An arginine on a loop of serine acetyltransferase is the most distinctive residue of the site addressed here, offering a nanobody both a positive charge and a long side chain to lie against. Neighbouring loops and a short stretch of helix complete the surface.

Target sequence: MKYVKEVLNNPGLLPKIVVLIYRCGYLIYFKLKIPVIRQLCYIIYRLIDFVIVRLLLNCDLPAATPIGLGLTIYHPYGIIINSSAKIGTGLTIRAQSLIGNKGPAGSPCPVIGDNVDFGIGAKVIGDVRIGDKTKIGVNAVVTKSAPNDSILVGIPAHNIATK

Starting nanobody: QVQLQESGGGLVQAGGSLRLSCAASGSISDFYYATWYRQAPGKQREWVATMFSSGSTVYASSVEGRFTLSRDNAKNTVYLQMNSLKPEDTAVYYCNLFLDNRDYWGQGTQVTVSS

All structures and outcomes below are computed predictions, untested by experiment. Residues are numbered sequentially along each chain, not by an antibody scheme, and every mutation is in the binder.

At the start, that arginine, target Arg129, meets binder Tyr33 in CDR1 and Phe98 and Asp103 in CDR3. Each step is compared with the parent sequence, the best design up to that point.

## Step 1: F31I

F31I, in CDR1, comes out ahead in the prediction and is carried forward. Neither phenylalanine nor isoleucine makes lasting contact with the target here. Binder Asn101 gains a hydrogen bond to the backbone of target Ala146, so the benefit may be indirect.

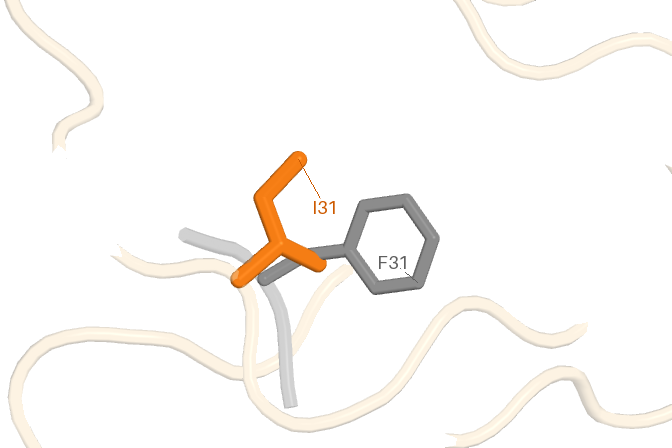
F31I, with no target residue near enough to draw; close-ups show old side chains in gray, new ones in orange and target residues in blue. Each close-up shows one of several predicted models, with close polar atoms joined by dashes; only those that persist from model to model count as bonds in the text.

## Step 2: F52L

F52L, in CDR2, is predicted to weaken binding greatly and is dropped. Phe52 lies across target Lys86, Ile87, Gly88 and Gly113, whereas the leucine variant cannot be placed reliably. Glycines leave the backbone accessible, and a flat ring probably covers such a surface better than a smaller, branched side chain.

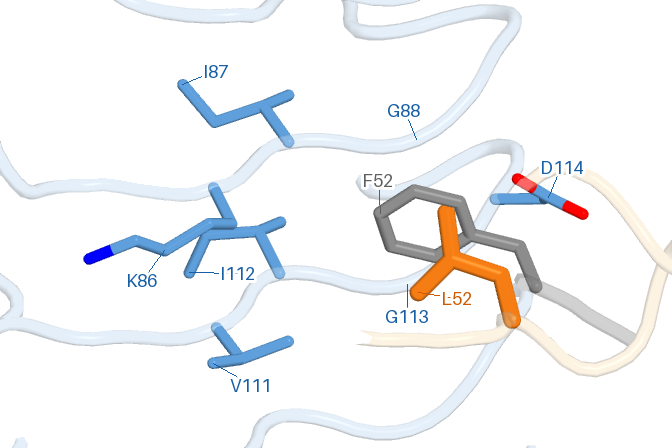
F52L beside target Lys86 to Gly88 and Val111 to Asp114.

## Step 3: D103S

With D103S, in CDR3, predicted binding is much weaker, and the parent sequence stands. Asp103 forms a salt bridge with target Arg129, and with serine no dependable binding mode emerges. A short, neutral side chain presumably cannot replace that charge pairing.

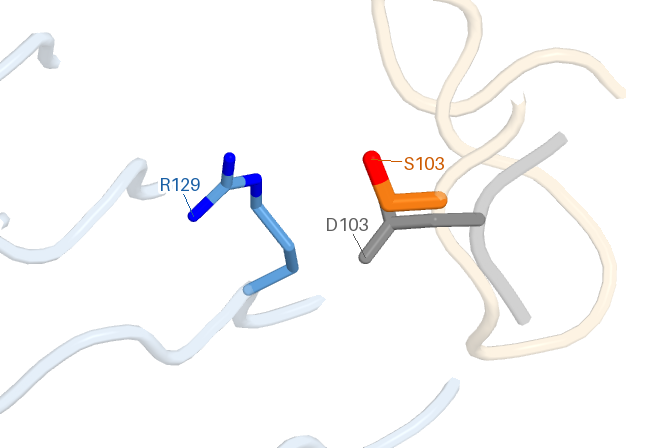
D103S beside target Arg129.

## Step 4: Y33L, S54I and S56T

Y33L in CDR1, with S54I and S56T in CDR2, comes out far behind in the prediction and is discarded. In the parent sequence, Tyr33 hydrogen-bonds to the backbone of target Val111, Gly113 and Ile130. Binder Ser54 hydrogen-bonds to target Asp114, while Ser56 only grazes target Thr89 and Asp114.

The variant has no well-defined position on the target. It loses the hydroxyls at 33 and 54, but no single mutation can be blamed.

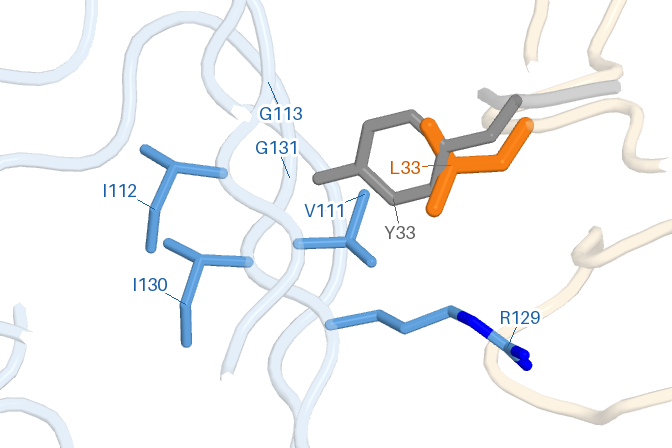
Y33L among target Val111 to Gly113 and Arg129 to Gly131.

## Step 5: Y32I, Y33L and V58Q

Y32I and Y33L in CDR1, with V58Q in CDR2, are predicted to strengthen binding, and all enter the parent sequence. Ile32 keeps the tyrosine's contact with target Asn148 but not Pro147. Leu33 gives up the hydrogen bonds of Tyr33 yet still rests against target Val111 and Arg129. Gln58 touches target Pro66, as valine does, and adds hydrogen bonds to the backbone of Pro66 and Ile87.

Elsewhere, binder Asn96 gains a hydrogen bond to target Arg129, while Asn101 loses its bond to target Ala146. An amide at 58 plausibly suits the exposed backbone, but its contribution is not isolated. Leu33 is tolerated here, which casts suspicion on the serine mutations of step 4.

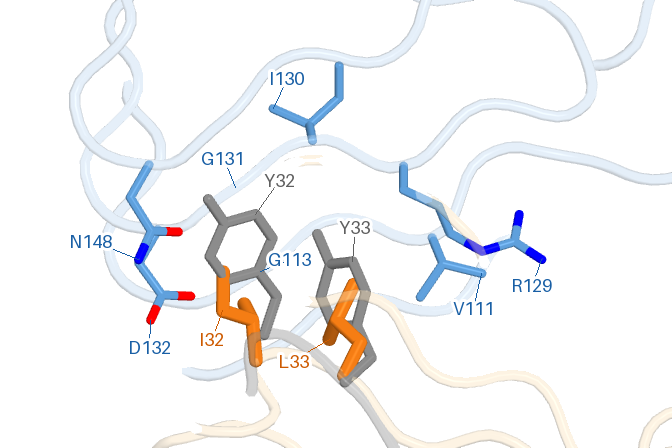
Y33L and Y32I near target Val111, Arg129 and Asn148.

## Step 6: Q58L, F98W and D103W

Together, Q58L, F98W and D103W are predicted to diminish binding sharply and are not kept. They remove the hydrogen-bonding amide of Gln58, enlarge the ring lying against target Arg129, and eliminate the salt bridge to that arginine. No reliable complex results. The tryptophans may crowd the site, though step 3 suggests that losing Asp103 could suffice.

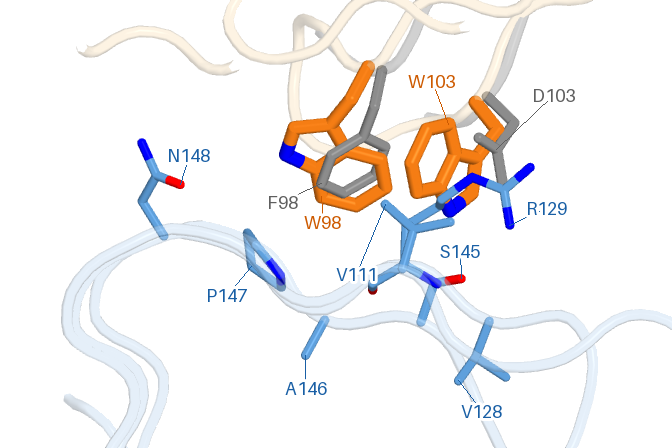
F98W and D103W, overlaid on the parent's pose, near target Arg129 and Ser145 to Asn148.

## Step 7: I32T

I32T leaves predicted binding essentially unchanged, so Ile32 stays. Where isoleucine leans on target Asn148, threonine hydrogen-bonds to it and touches target Gly131. This CDR1 position appears to accept a polar or a nonpolar contact about equally.

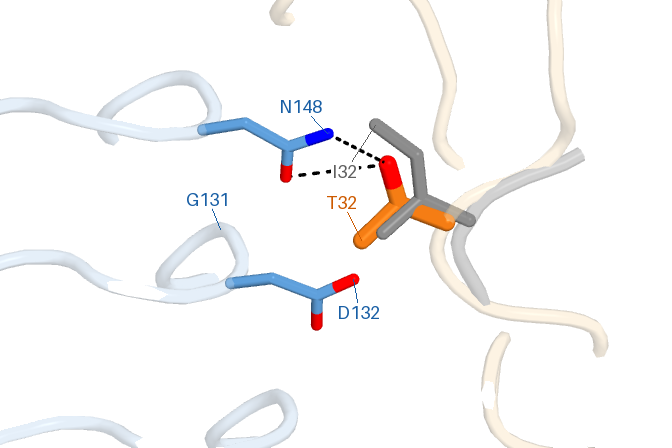
I32T beside target Gly131, Asp132 and Asn148.

## Step 8: S54Y, F98K and N101S

The combination of S54Y, F98K and N101S falls far behind in the prediction and is set aside. In the parent sequence, Ser54 bonds to target Asp114, Phe98 lies against target Arg129, and Asn101 touches target Pro147. The variant's placement is too uncertain to assign contacts. Lysine could repel the arginine and tyrosine could disrupt the bonding at 54, but these effects cannot be separated.

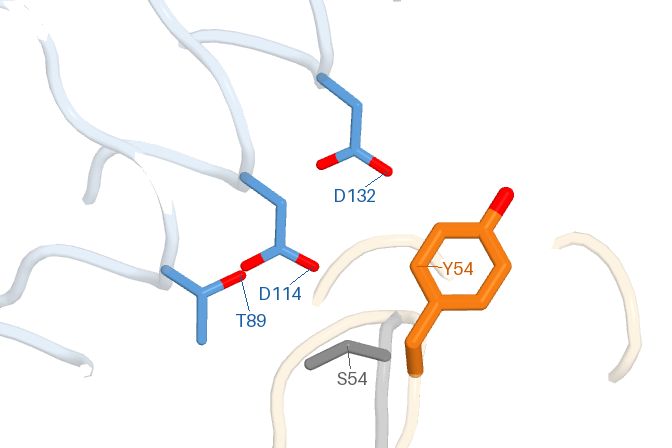
S54Y, overlaid on the parent's pose, near target Thr89, Asp114 and Asp132.

## Step 9: S56R

Predicted binding is far weaker with S56R, and serine is retained. Arginine makes fuller contact with target Thr89, which Ser56 only brushes, and binder Arg45 gains a salt bridge with target Asp127. However, binder Ser54 loses its backbone hydrogen bond to target Asp114, and Ser61 leaves target Tyr29. These losses may outweigh the gains, but the contacts do not clearly explain so large a drop.

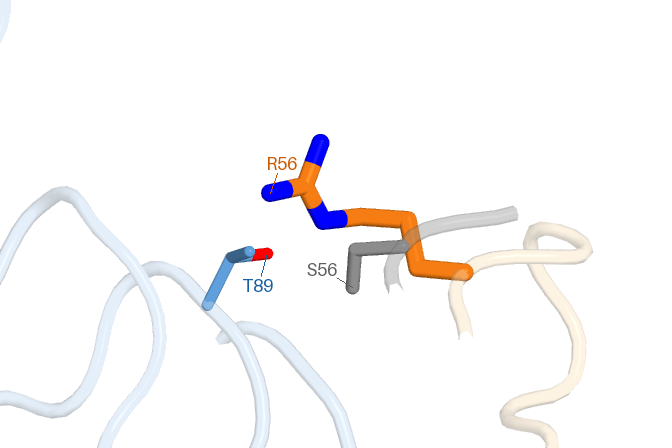
S56R beside target Thr89.

## Step 10: S53R

S53R, in CDR2, is predicted to weaken binding severely and is rejected. Ser53 hydrogen-bonds to target Asp114 and Asp132, while the arginine variant finds no convincing orientation. Although a positive charge would seem to suit these acids, the space probably requires a short side chain.

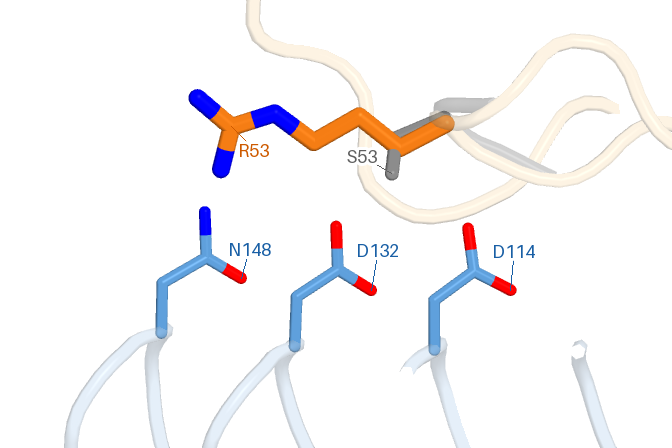
S53R near target Asp114, Asp132 and Asn148.

## Step 11: L33D

L33D is predicted to boost binding and joins the parent sequence. Leucine merely rests against target Val111 and Arg129; aspartate keeps the valine contact and forms a salt bridge with the arginine. The arginine's guanidinium group can engage several partners, and pairing it with both Asp33 and Asp103 of the binder is the likely benefit.

Binder Phe52 also gains contact with target Lys86, Val111 and Ile112, although Ser54 and Gln58 give up some hydrogen bonding and Ile32 leaves target Asn148.

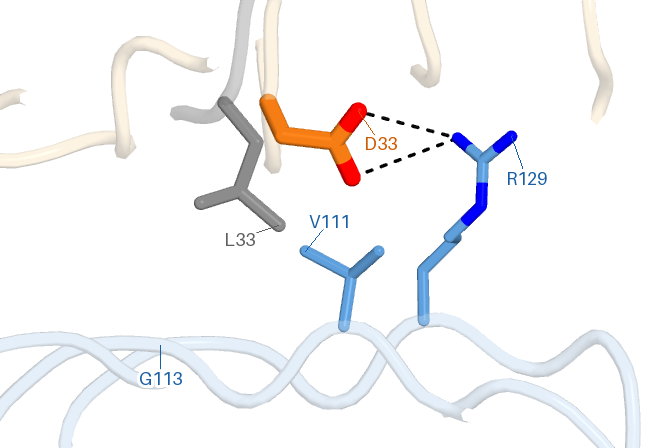
L33D beside target Val111, Gly113 and Arg129.

## Step 12: N96I

N96I, in CDR3, comes out far behind in the prediction and is not adopted. Asn96 hydrogen-bonds to target Arg129, whereas isoleucine makes no persistent target contact. The salt bridge from binder Asp103 disappears too, suggesting that Asn96 helps hold the arginine in position for its other partners.

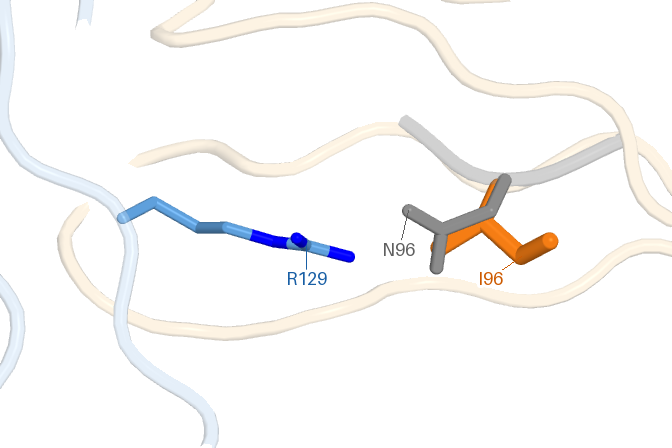
N96I near target Arg129.

## Step 13: D103I

With D103I, predicted binding is much weaker, so Asp103 remains. Isoleucine touches target Arg129 but cannot form the salt bridge. The nanobody shifts, and its Phe52 loses contact with target Val111, Ile112 and Gly113. Since both serine and isoleucine fare badly here, the negative charge is probably what matters.

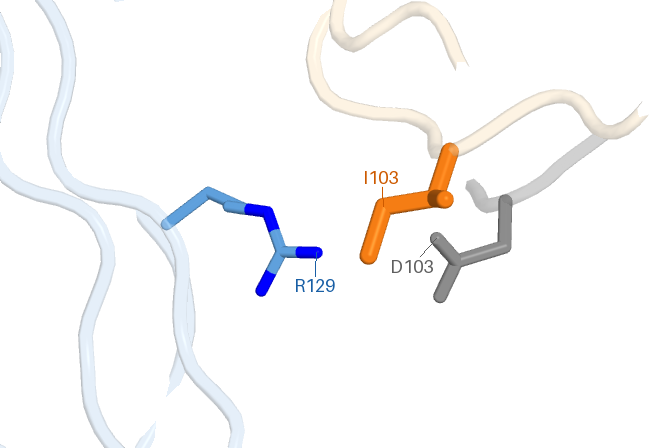
D103I beside target Arg129.

## Step 14: D33T

D33T is predicted to diminish binding, and the parent sequence is kept. Threonine preserves the contact with target Val111 but loses the salt bridge to Arg129, while hydrogen bonds from CDR2 rearrange. Aspartate thus outperforms both leucine and threonine, consistent with a benefit from charge rather than small size alone.

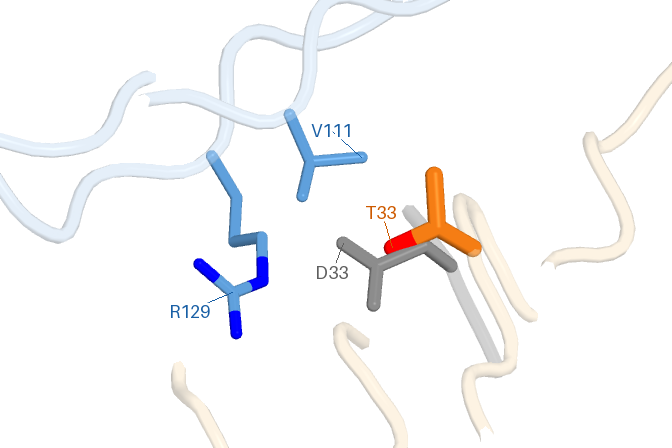
D33T beside target Val111 and Arg129.

## Step 15: F52W, S54Y and Q58I

The CDR2 mutations F52W, S54Y and Q58I are predicted to weaken binding greatly and are dropped. Trp52 covers the same residues as phenylalanine and adds a hydrogen bond to the backbone of target Ile112. Tyr54 trades the serine's bonds to target Asp114 and Asp132 for a bond to Lys133. Ile58 touches target Pro66 and Lys86 but loses the backbone bond to Ile87, and binder Asp33 leaves target Val111. The lost polar contacts may matter more than the new ones, although no mutation is tested alone.

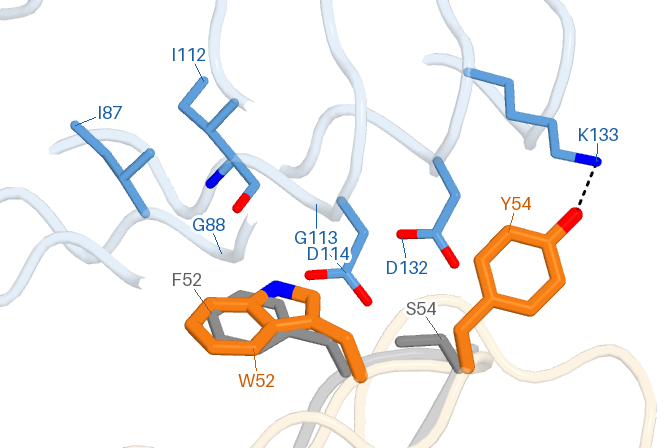
F52W and S54Y near target Ile87, Ile112, Asp114, Asp132 and Lys133.

## The resulting design

The best design is that of step 11, which carries F31I, Y32I, Y33D and V58Q relative to the start. It comes out far ahead of the starting nanobody in the prediction, with a confidently modelled interface.

Final nanobody: QVQLQESGGGLVQAGGSLRLSCAASGSISDIIDATWYRQAPGKQREWVATMFSSGSTQYASSVEGRFTLSRDNAKNTVYLQMNSLKPEDTAVYYCNLFLDNRDYWGQGTQVTVSS

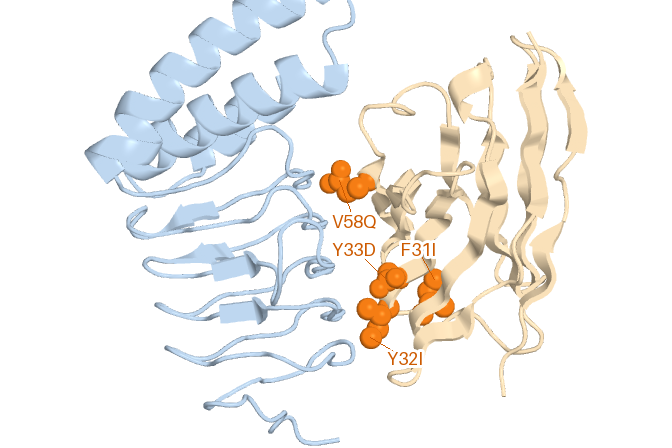
The final complex, with the target in pale blue, the binder in pale orange and side chains that differ from the start as orange spheres.

## What the predictions favor

The predictions favor a binder that surrounds target Arg129, with aspartates at 33 and 103 and a hydrogen-bonding asparagine at 96. Single mutations support each of these. Binder Phe98 also lies against the arginine, though it is changed only in combinations.

In CDR2, they favor phenylalanine at 52 over the surface around target Gly88 and Gly113, and small polar residues at 53, 54 and 56 near target Asp114, Asp132 and Asn148. Glutamine at 58 reaches the target backbone, but the evidence for 54 and 58 comes from combined mutations. Isoleucine is preferred to phenylalanine at 31, and position 32 accepts isoleucine or threonine. Framework Trp47, against target Pro66 and Lys86, and Ser61 and Glu64, against the target helix, are never varied.

The changes to avoid are neutral replacements for the aspartates, isoleucine at 96, leucine at 52, arginine at 53 or 56 and, less certainly, bulky residues at 54.